# Side-chain replacements in a minibinder for dCMP deaminase

The target is dCMP deaminase: MNKKLENRCSWQEYFMRLCETVAERGTCDRAYVGAIIVNSENRIVSTGYNGSISGDKHCSEVGHEMRDGHCIRTIHAEQNALYYCAKEGISVKDCSIYVTHFPCLNCTKAIIQAGIKHIYYRTGYRIDEYAIKLLQSSNVLYTKL

The starting minibinder is: GDEILEKNKKYGVWLVKRDDGEYQVRASMDKNKLDIESANIRLTMPDKELAEKIMKATIEFMEEN

In silico complex, binder last:
């Protein structure tokens, strides 16, 4: 019997379940988003959730700072995961990123420029069409789970 | 050294407190390798409550699959 038949279900579903768990730690009650960056050996190299920058107070403690209908106090889950790698000197080149929600345009640009090759997402709400064009032209794969 | 805070021997999942004060969930996706040294899942974070939630989610995932 080969090793694949004895393994649990796919790594992709496990990582998405962890993204959903990480999302529960979000500090902005307008969005609970989680992100996990995984390398080609299925090792998790970073996690992130929506939250204030280190040392700042959370939206749940002091309320939102609103601009054009959006809370601007928090950094998105994807960016927090990427910035952790930058801070710790961890390359994300050729990694995959798992996110609970399809990334916004700015996060899509960051993911592409960081060298990530595959985006896995659970929920796509009003996906930005220009983000899709950027992913396609950059040969970055995106897969709904 | 690292301190094992909790373990689930049935599914091979551990919660570890590292010397640096961070918490780590260790587990294996290979049901035939349930020892801590074989763990190919190693997720480190500063928040104990998140680590506990991730451990619980990992156990539940392995129980379902």
């Amino acid at each position: 019997m080969n090793k694949k038949l004895e393994n649990r279900c796919s790594w992709q579903e496990y990582f998405m379940r962890l993204c959903e768990t990480v999302a529960e730690r979000g500090t902005c009650d307008r969005a609970y988003v989680g992100a996990i960056i995984v390398n080609s050996e299925n090792r998790i190299v970073s996690t992130g959730y929506n939250g204030s920058i280190s040392g700042d107070k959370h939206c749940s403690e002091v309320g939102h700072e609103m601009r054009d209908g959006h809370c601007i106090r928090t950094i998105h889950a994807e960016q927090n995961a990427l910035y952790y790698c930058a801070k710790e000197g961890i390359s994300v080149k050729d990694c995959s990123i798992y996110v609970t929600h399809f990334p916004c345009l700015n996060c899509t640009k960051a993911i592409i420029q960081a060298g990530i090759k595959h985006i896995y997402y659970r929920t796509g709400y009003r996906i930005d069409e220009y983000a899709i064009k950027l992913l396609q032209s950059s040969n970055v794969l995106y897969t709904k789970l | 050294g690292d301190e094992i805070l909790e373990k689930n021997k049935k599914y091979g999942v551990w919660l570890v407190k590292r010397d640096d004060g961070e918490y780590q969930v260790r587990a294996s996706m290979d049901k035939n390798k349930l020892d801590i040294e074989s763990a190919n899942i190693r997720l480190t974070m500063p928040d104990k409550e998140l680590a506990e939630k991730i451990m619980k989610a990992t156990i539940e995932f392995m129980e379902e699959n």

All structures and changes in binding described here are computational predictions, not laboratory measurements.

## D30V, L50V, I54T and M62L

With these four replacements, predicted affinity falls. In the parent, the binder's helix rests Leu50 against target Val22 and Arg25, and Met62 against target Arg8, while its Ile54 and loop residue Asp30 only graze the target. The variant cannot be placed reliably, so no single cause can be identified. It is not kept.

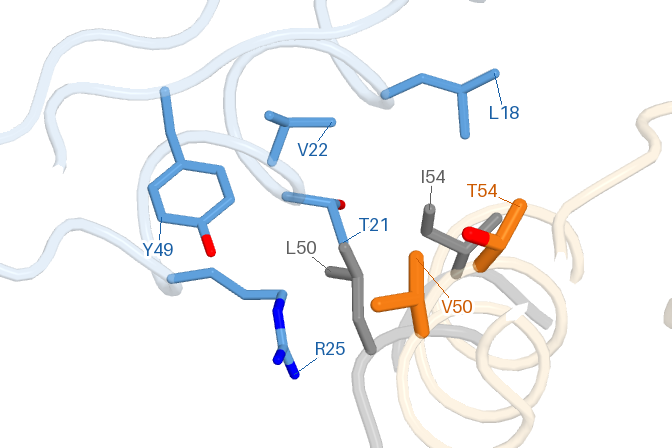
L50V and I54T near target Leu18, Thr21, Val22 and Arg25, with old side chains in gray, new ones in orange and target residues in blue. These views use one predicted model apiece and draw its polar contacts as dashes; the discussion ignores those that don't recur across predictions.

## I41M

Predicted affinity decreases with I41M. Binder Ile41 lies on the fourth strand, against target Trp11 and Tyr14. Methionine is also hydrophobic, but longer and unbranched. Its placement here is uncertain, so the contacts offer no explanation, and the starting design remains the parent.

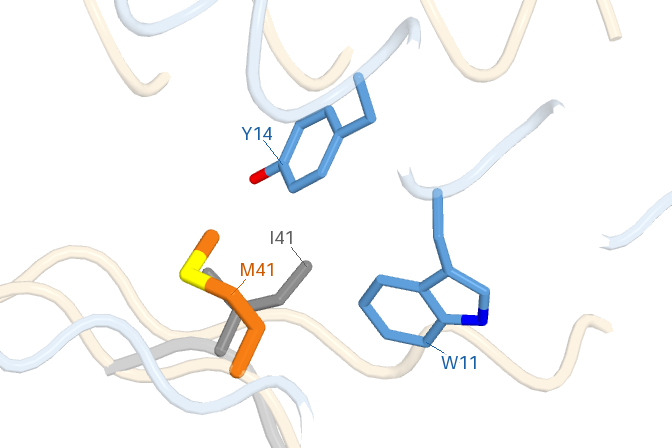
I41M beside target Trp11 and Tyr14.

## Y11T and M29V

This pair lowers predicted affinity and is dropped. Both are binder loop positions: Tyr11 just brushes target Arg8, whereas Met29 lies against target Trp11 and Tyr14. A short, branched valine may fail to reach those rings, but the variant's pose is unreliable and Y11T could also contribute.

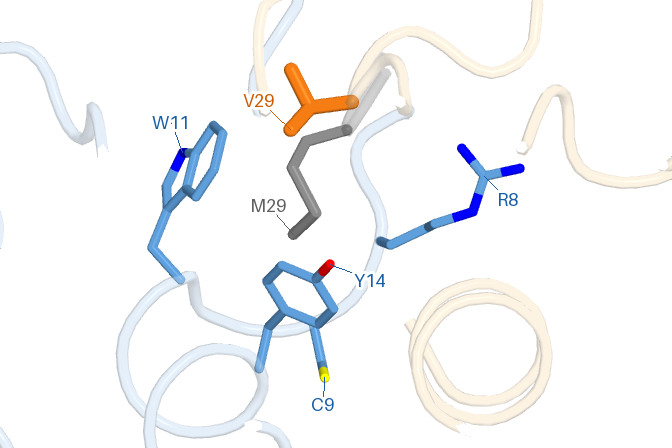
M29V, with the variant laid onto the parent's pose, near target Arg8, Cys9, Trp11 and Tyr14.

## Q24E and L43G

Predicted affinity rises with Q24E and L43G, and this variant becomes the parent. Binder position 24, on the third strand, makes no lasting target contact before or after. On the fourth strand, Leu43 sits against target Leu18 and Ile44, while its glycine successor scarcely meets Ile44.

Elsewhere, binder Arg42 now leans on target Arg43, and binder Glu22 forms a hydrogen bond to target Tyr84, though close to the like charge of target Glu88. Removing bulk may let the sheet settle closer, but neither replacement is tested alone.

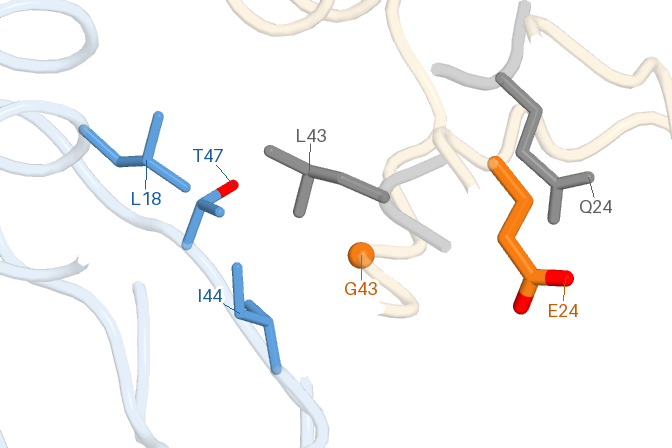
L43G and Q24E, shown with target Leu18, Ile44 and Thr47.

## I41M again

On the current parent, I41M produces a large increase in predicted affinity and is carried forward. Like isoleucine, binder Met41 contacts target Trp11 and Tyr14, and binder Met29 and Phe61 now also reach target Leu5.

The same replacement is unfavorable in the starting design, so its value depends on Q24E, L43G or both. One plausible reading is that glycine, two positions along the same strand, leaves room for the longer methionine.

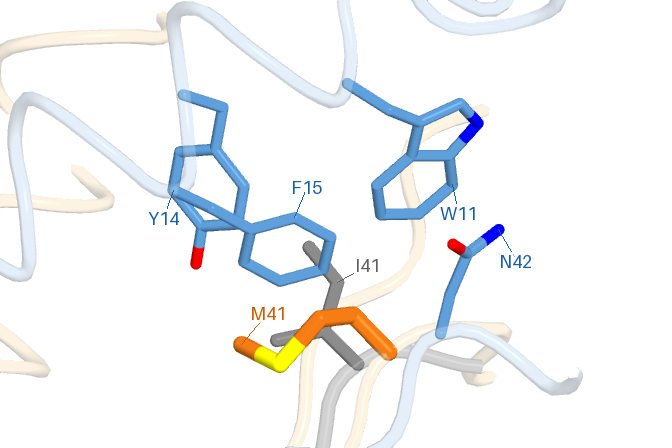
I41M among target Trp11, Tyr14, Phe15 and Asn42.

## R42A, E49L, I54H and N65S

Predicted affinity falls sharply with this set, which is discarded. In the parent, binder Arg42 lies along target Arg43 and shares a backbone hydrogen bond with target Ile44. Binder Ile54 covers target Leu18 and Thr21, while binder Glu49 and Asn65 are peripheral. Alanine may give up useful packing, and polar histidine may suit the site at Leu18 poorly, but no dependable pose emerges to support either idea.

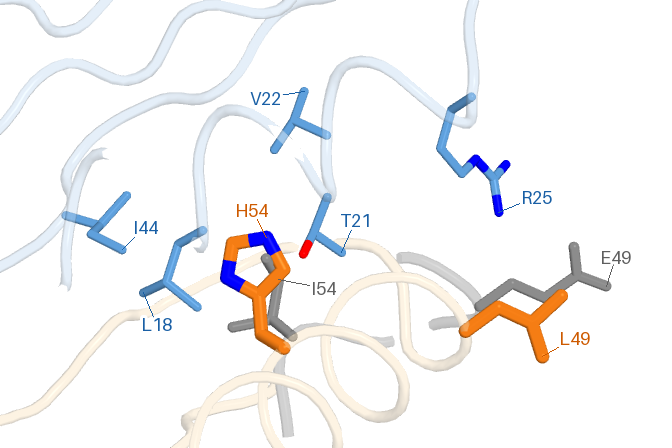
I54H and E49L near target Leu18, Thr21, Val22 and Arg25.

## S28L, M29I, R42N and E64I

Together these cause a large decrease in predicted affinity, and the parent stands. Binder Ser28 has no stable target contact, but Met29 spans target Leu5, Trp11 and Tyr14, Arg42 adjoins target Arg43, and Glu64 forms a salt bridge with target Arg17. Isoleucine cannot supply that bridge. With the variant's position unresolved, however, the loss cannot be apportioned.

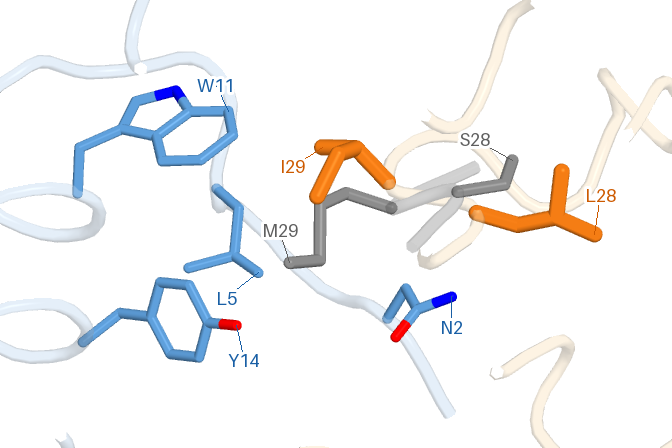
M29I and S28L, with the variant laid onto the parent's pose, near target Leu5, Trp11 and Tyr14.

## M41R

Predicted affinity drops steeply with M41R, so methionine stays. Arginine is also long and flexible, but it brings a charge to the binder position facing target Trp11 and Tyr14. The cost of burying that charge is a likely cause, although the model finds no convincing arrangement for this variant.

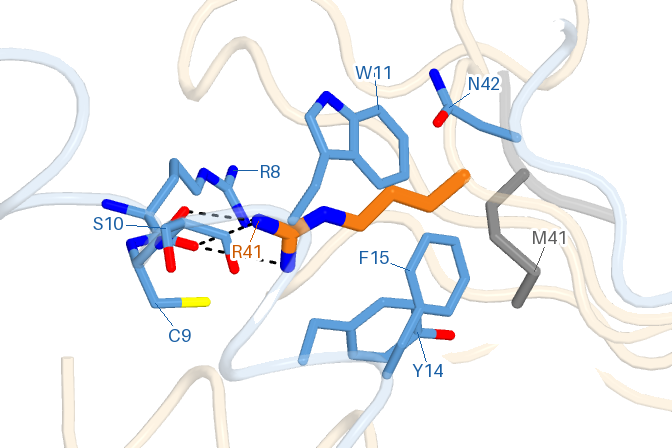
M41R with target Trp11, Tyr14, Phe15 and their neighbors.

## D30E, G43M, P46F and F61L

This combination greatly reduces predicted affinity and is set aside. In the parent, binder Asp30 has no persistent target contact, Gly43 skims target Ile44, Pro46 rests on target Tyr84, and Phe61 meets target Leu5, Glu13, Tyr14 and Arg17. Restoring bulk at position 43 could crowd Met41, but the pose is uncertain and the other replacements may matter as much.

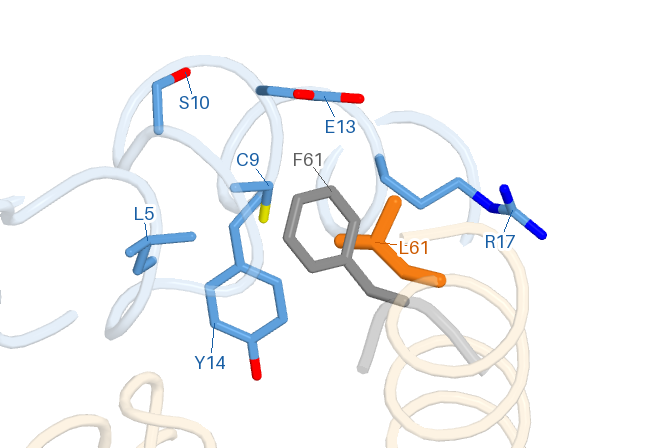
F61L near target Leu5, Glu13, Tyr14 and Arg17.

## E22Y and R42A

A large fall in predicted affinity follows E22Y and R42A, and neither is kept. Binder Glu22 hydrogen-bonds to target Tyr84; tyrosine would ease the repulsion from target Glu88 but is much bulkier. Alanine at binder position 42 could retain the backbone bond to target Ile44, yet offers little surface to target Arg43. Removing like charges is evidently not enough, though the absence of a trustworthy pose leaves the cause open.

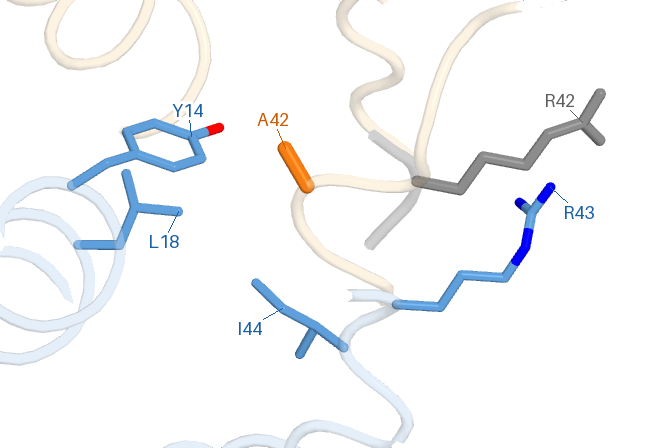
R42A with target Tyr14, Leu18, Arg43 and Ile44.

## E64N

Predicted affinity decreases with E64N. Near the end of the binder's helix, Glu64 forms a salt bridge with target Arg17, whereas the shorter, neutral asparagine holds no steady contact. Binder Phe61 also loses touch with target Leu5. The charge pair probably helps anchor this end of the helix, and glutamate is retained.

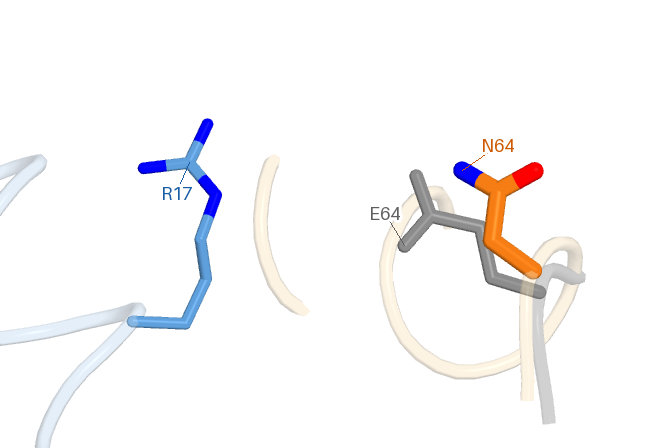
E64N and target Arg17.

## L50V

On its own, L50V lowers predicted affinity substantially. Binder Leu50 presses against target Val22, but valine gives up that contact and only brushes target Thr47. One turn along the helix, binder Ile54 also parts from target Thr21. Hydrophobic character alone seems insufficient here: the site appears to need the reach of leucine, which stays.

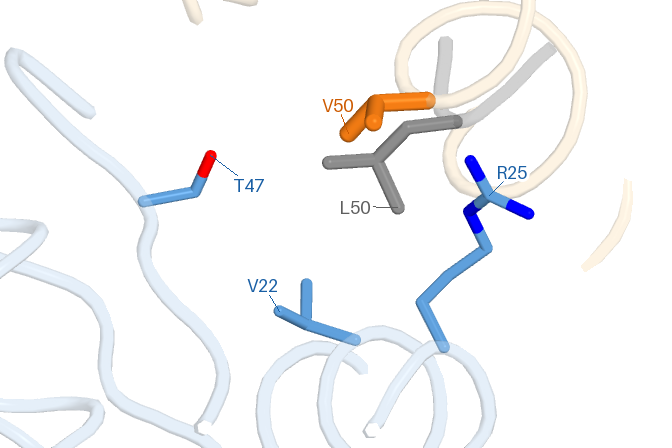
L50V near target Val22, Arg25 and Thr47.

## T58V and M62H

Predicted affinity falls a long way with these helix replacements, and the parent is unchanged. Binder Thr58 hydrogen-bonds to target Tyr14; valine lies against Tyr14 and target Leu18 but lacks the hydroxyl. Binder Met62 hardly meets the target, whereas histidine packs against and hydrogen-bonds to target Arg8 and Tyr14.

The binder also shifts. Its Met29 and Phe61 leave target Leu5, Phe61 leaves target Glu13, and its Arg18 approaches the like-charged target Arg43. The new contacts apparently fail to repay the wider disturbance, which could stem from either replacement.

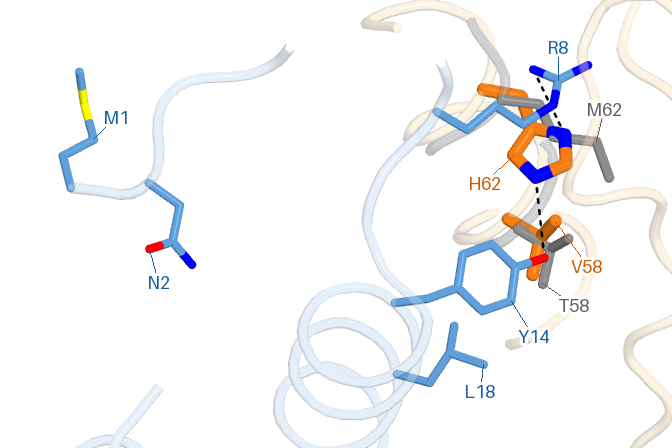
T58V and M62H near target Arg8, Tyr14 and Leu18.

## A57D and E64A

With A57D and E64A, predicted affinity decreases greatly, and the pair is dropped. On the binder's helix, Asp57 keeps alanine's contact with target Thr21 and adds a hydrogen bond, while Ala64 forfeits the salt bridge to target Arg17. Packing is also lost between binder Lys53 and target Arg25, binder Ile54 and target Thr21, and binder Phe61 and target Leu5. The missing bridge probably contributes, as with E64N, and aspartate may further unsettle the helix.

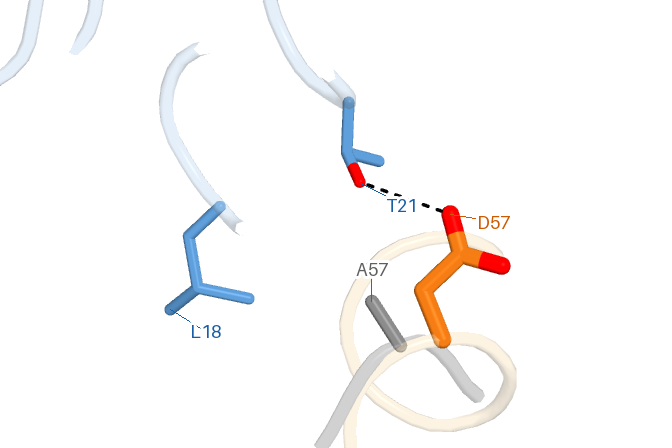
A57D beside target Leu18 and Thr21.

## M29L, R42K, E49S and F61I

Predicted affinity increases with these four replacements, and all pass into the next parent. Binder Leu29 keeps methionine's contacts with target Trp11 and Tyr14, trades target Leu5 for Asn7, and gains a backbone hydrogen bond with target Arg8. Nearby, binder Tyr11 and Lys31 now rest against that arginine, and binder Asn40 hydrogen-bonds to target Asn7.

Binder Lys42 preserves arginine's interactions with target Arg43 and Ile44, and Ser49 remains marginal. Binder Ile61 holds target Tyr14 and Arg17 but releases Leu5 and Glu13. The gain may come from a better fit to the target's N-terminal loop, though no single replacement can be credited.

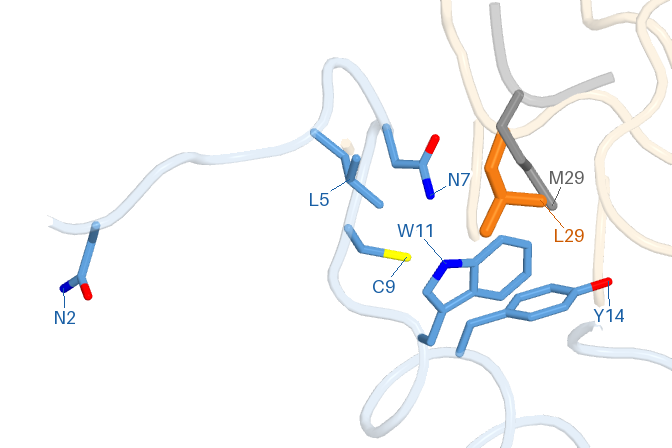
M29L near target Leu5, Asn7, Trp11 and Tyr14.

## E22L, K53E, I54V and A57I

Predicted affinity falls heavily with this set, which is not adopted. Binder Leu22 cannot make glutamate's hydrogen bond to target Tyr84. On the helix, binder Lys53 lies across target Thr21, Glu24 and Arg25 and forms a salt bridge with Glu24; reversing the charge removes the bridge and most of that contact.

Binder Val54 keeps target Leu18 but loses Thr21, while the larger Ile57 reaches both, and binder Asp30 gains a backbone hydrogen bond to target Asn7. The lost side-chain interactions plausibly outweigh these additions.

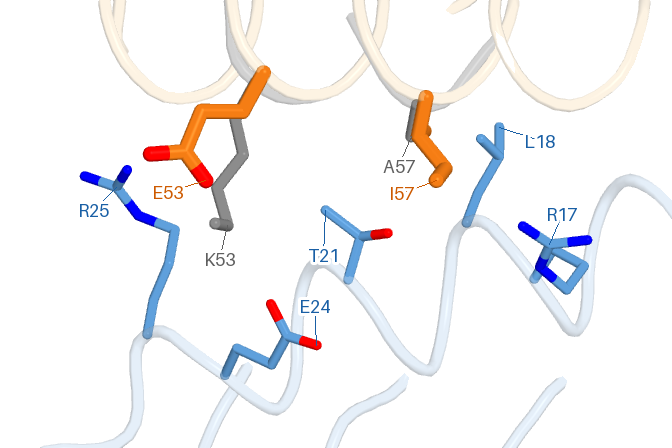
K53E and A57I near target Leu18, Thr21, Glu24 and Arg25.

## The resulting design

The best design carries Q24E, M29L, I41M, R42K, L43G, E49S and F61I. Its predicted affinity is far above that of the starting design, and its interface is modelled with confidence.

Its sequence is: GDEILEKNKKYGVWLVKRDDGEYEVRASLDKNKLDIESANMKGTMPDKSLAEKIMKATIEIMEEN

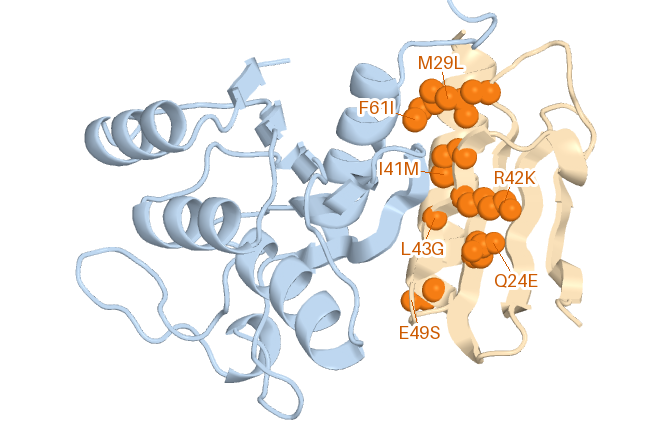
The whole final complex, with the target in pale blue, the binder in pale orange and side chains that differ from the start as orange spheres.

## What the predictions favor against this target

Target Trp11 and Tyr14 call for nonpolar partners, supplied by binder Leu29 and Met41, the latter also reaching target Phe15 and Ile44. Methionine is favored at position 41 only in the background containing Glu24 and Gly43. In the final model, binder Glu24 forms a salt bridge with target Arg43, while binder Lys42 and Thr44 pair their backbones with target Ile44. Every favored design keeps a long, basic side chain at binder position 42, despite the like charge nearby.

Along the binder's helix, the predictions favor the reach of Leu50 toward target Val22 and the negative charge of Glu64 opposite target Arg17. Evidence from combined replacements, which is less direct, supports keeping binder Ile54 against target Leu18 and Thr21, Thr58 bonded to target Tyr14, Lys53 paired with target Glu24, and Glu22 bonded to target Tyr84.

The clearest changes to avoid in the binder are arginine at position 41, shortening Leu50 and neutralizing Glu64. Valine or isoleucine at position 29 and renewed bulk at position 43 also merit caution, although they appear only alongside other replacements. A new hydrogen bond is unlikely to raise predicted affinity if it comes at the expense of the surrounding packing.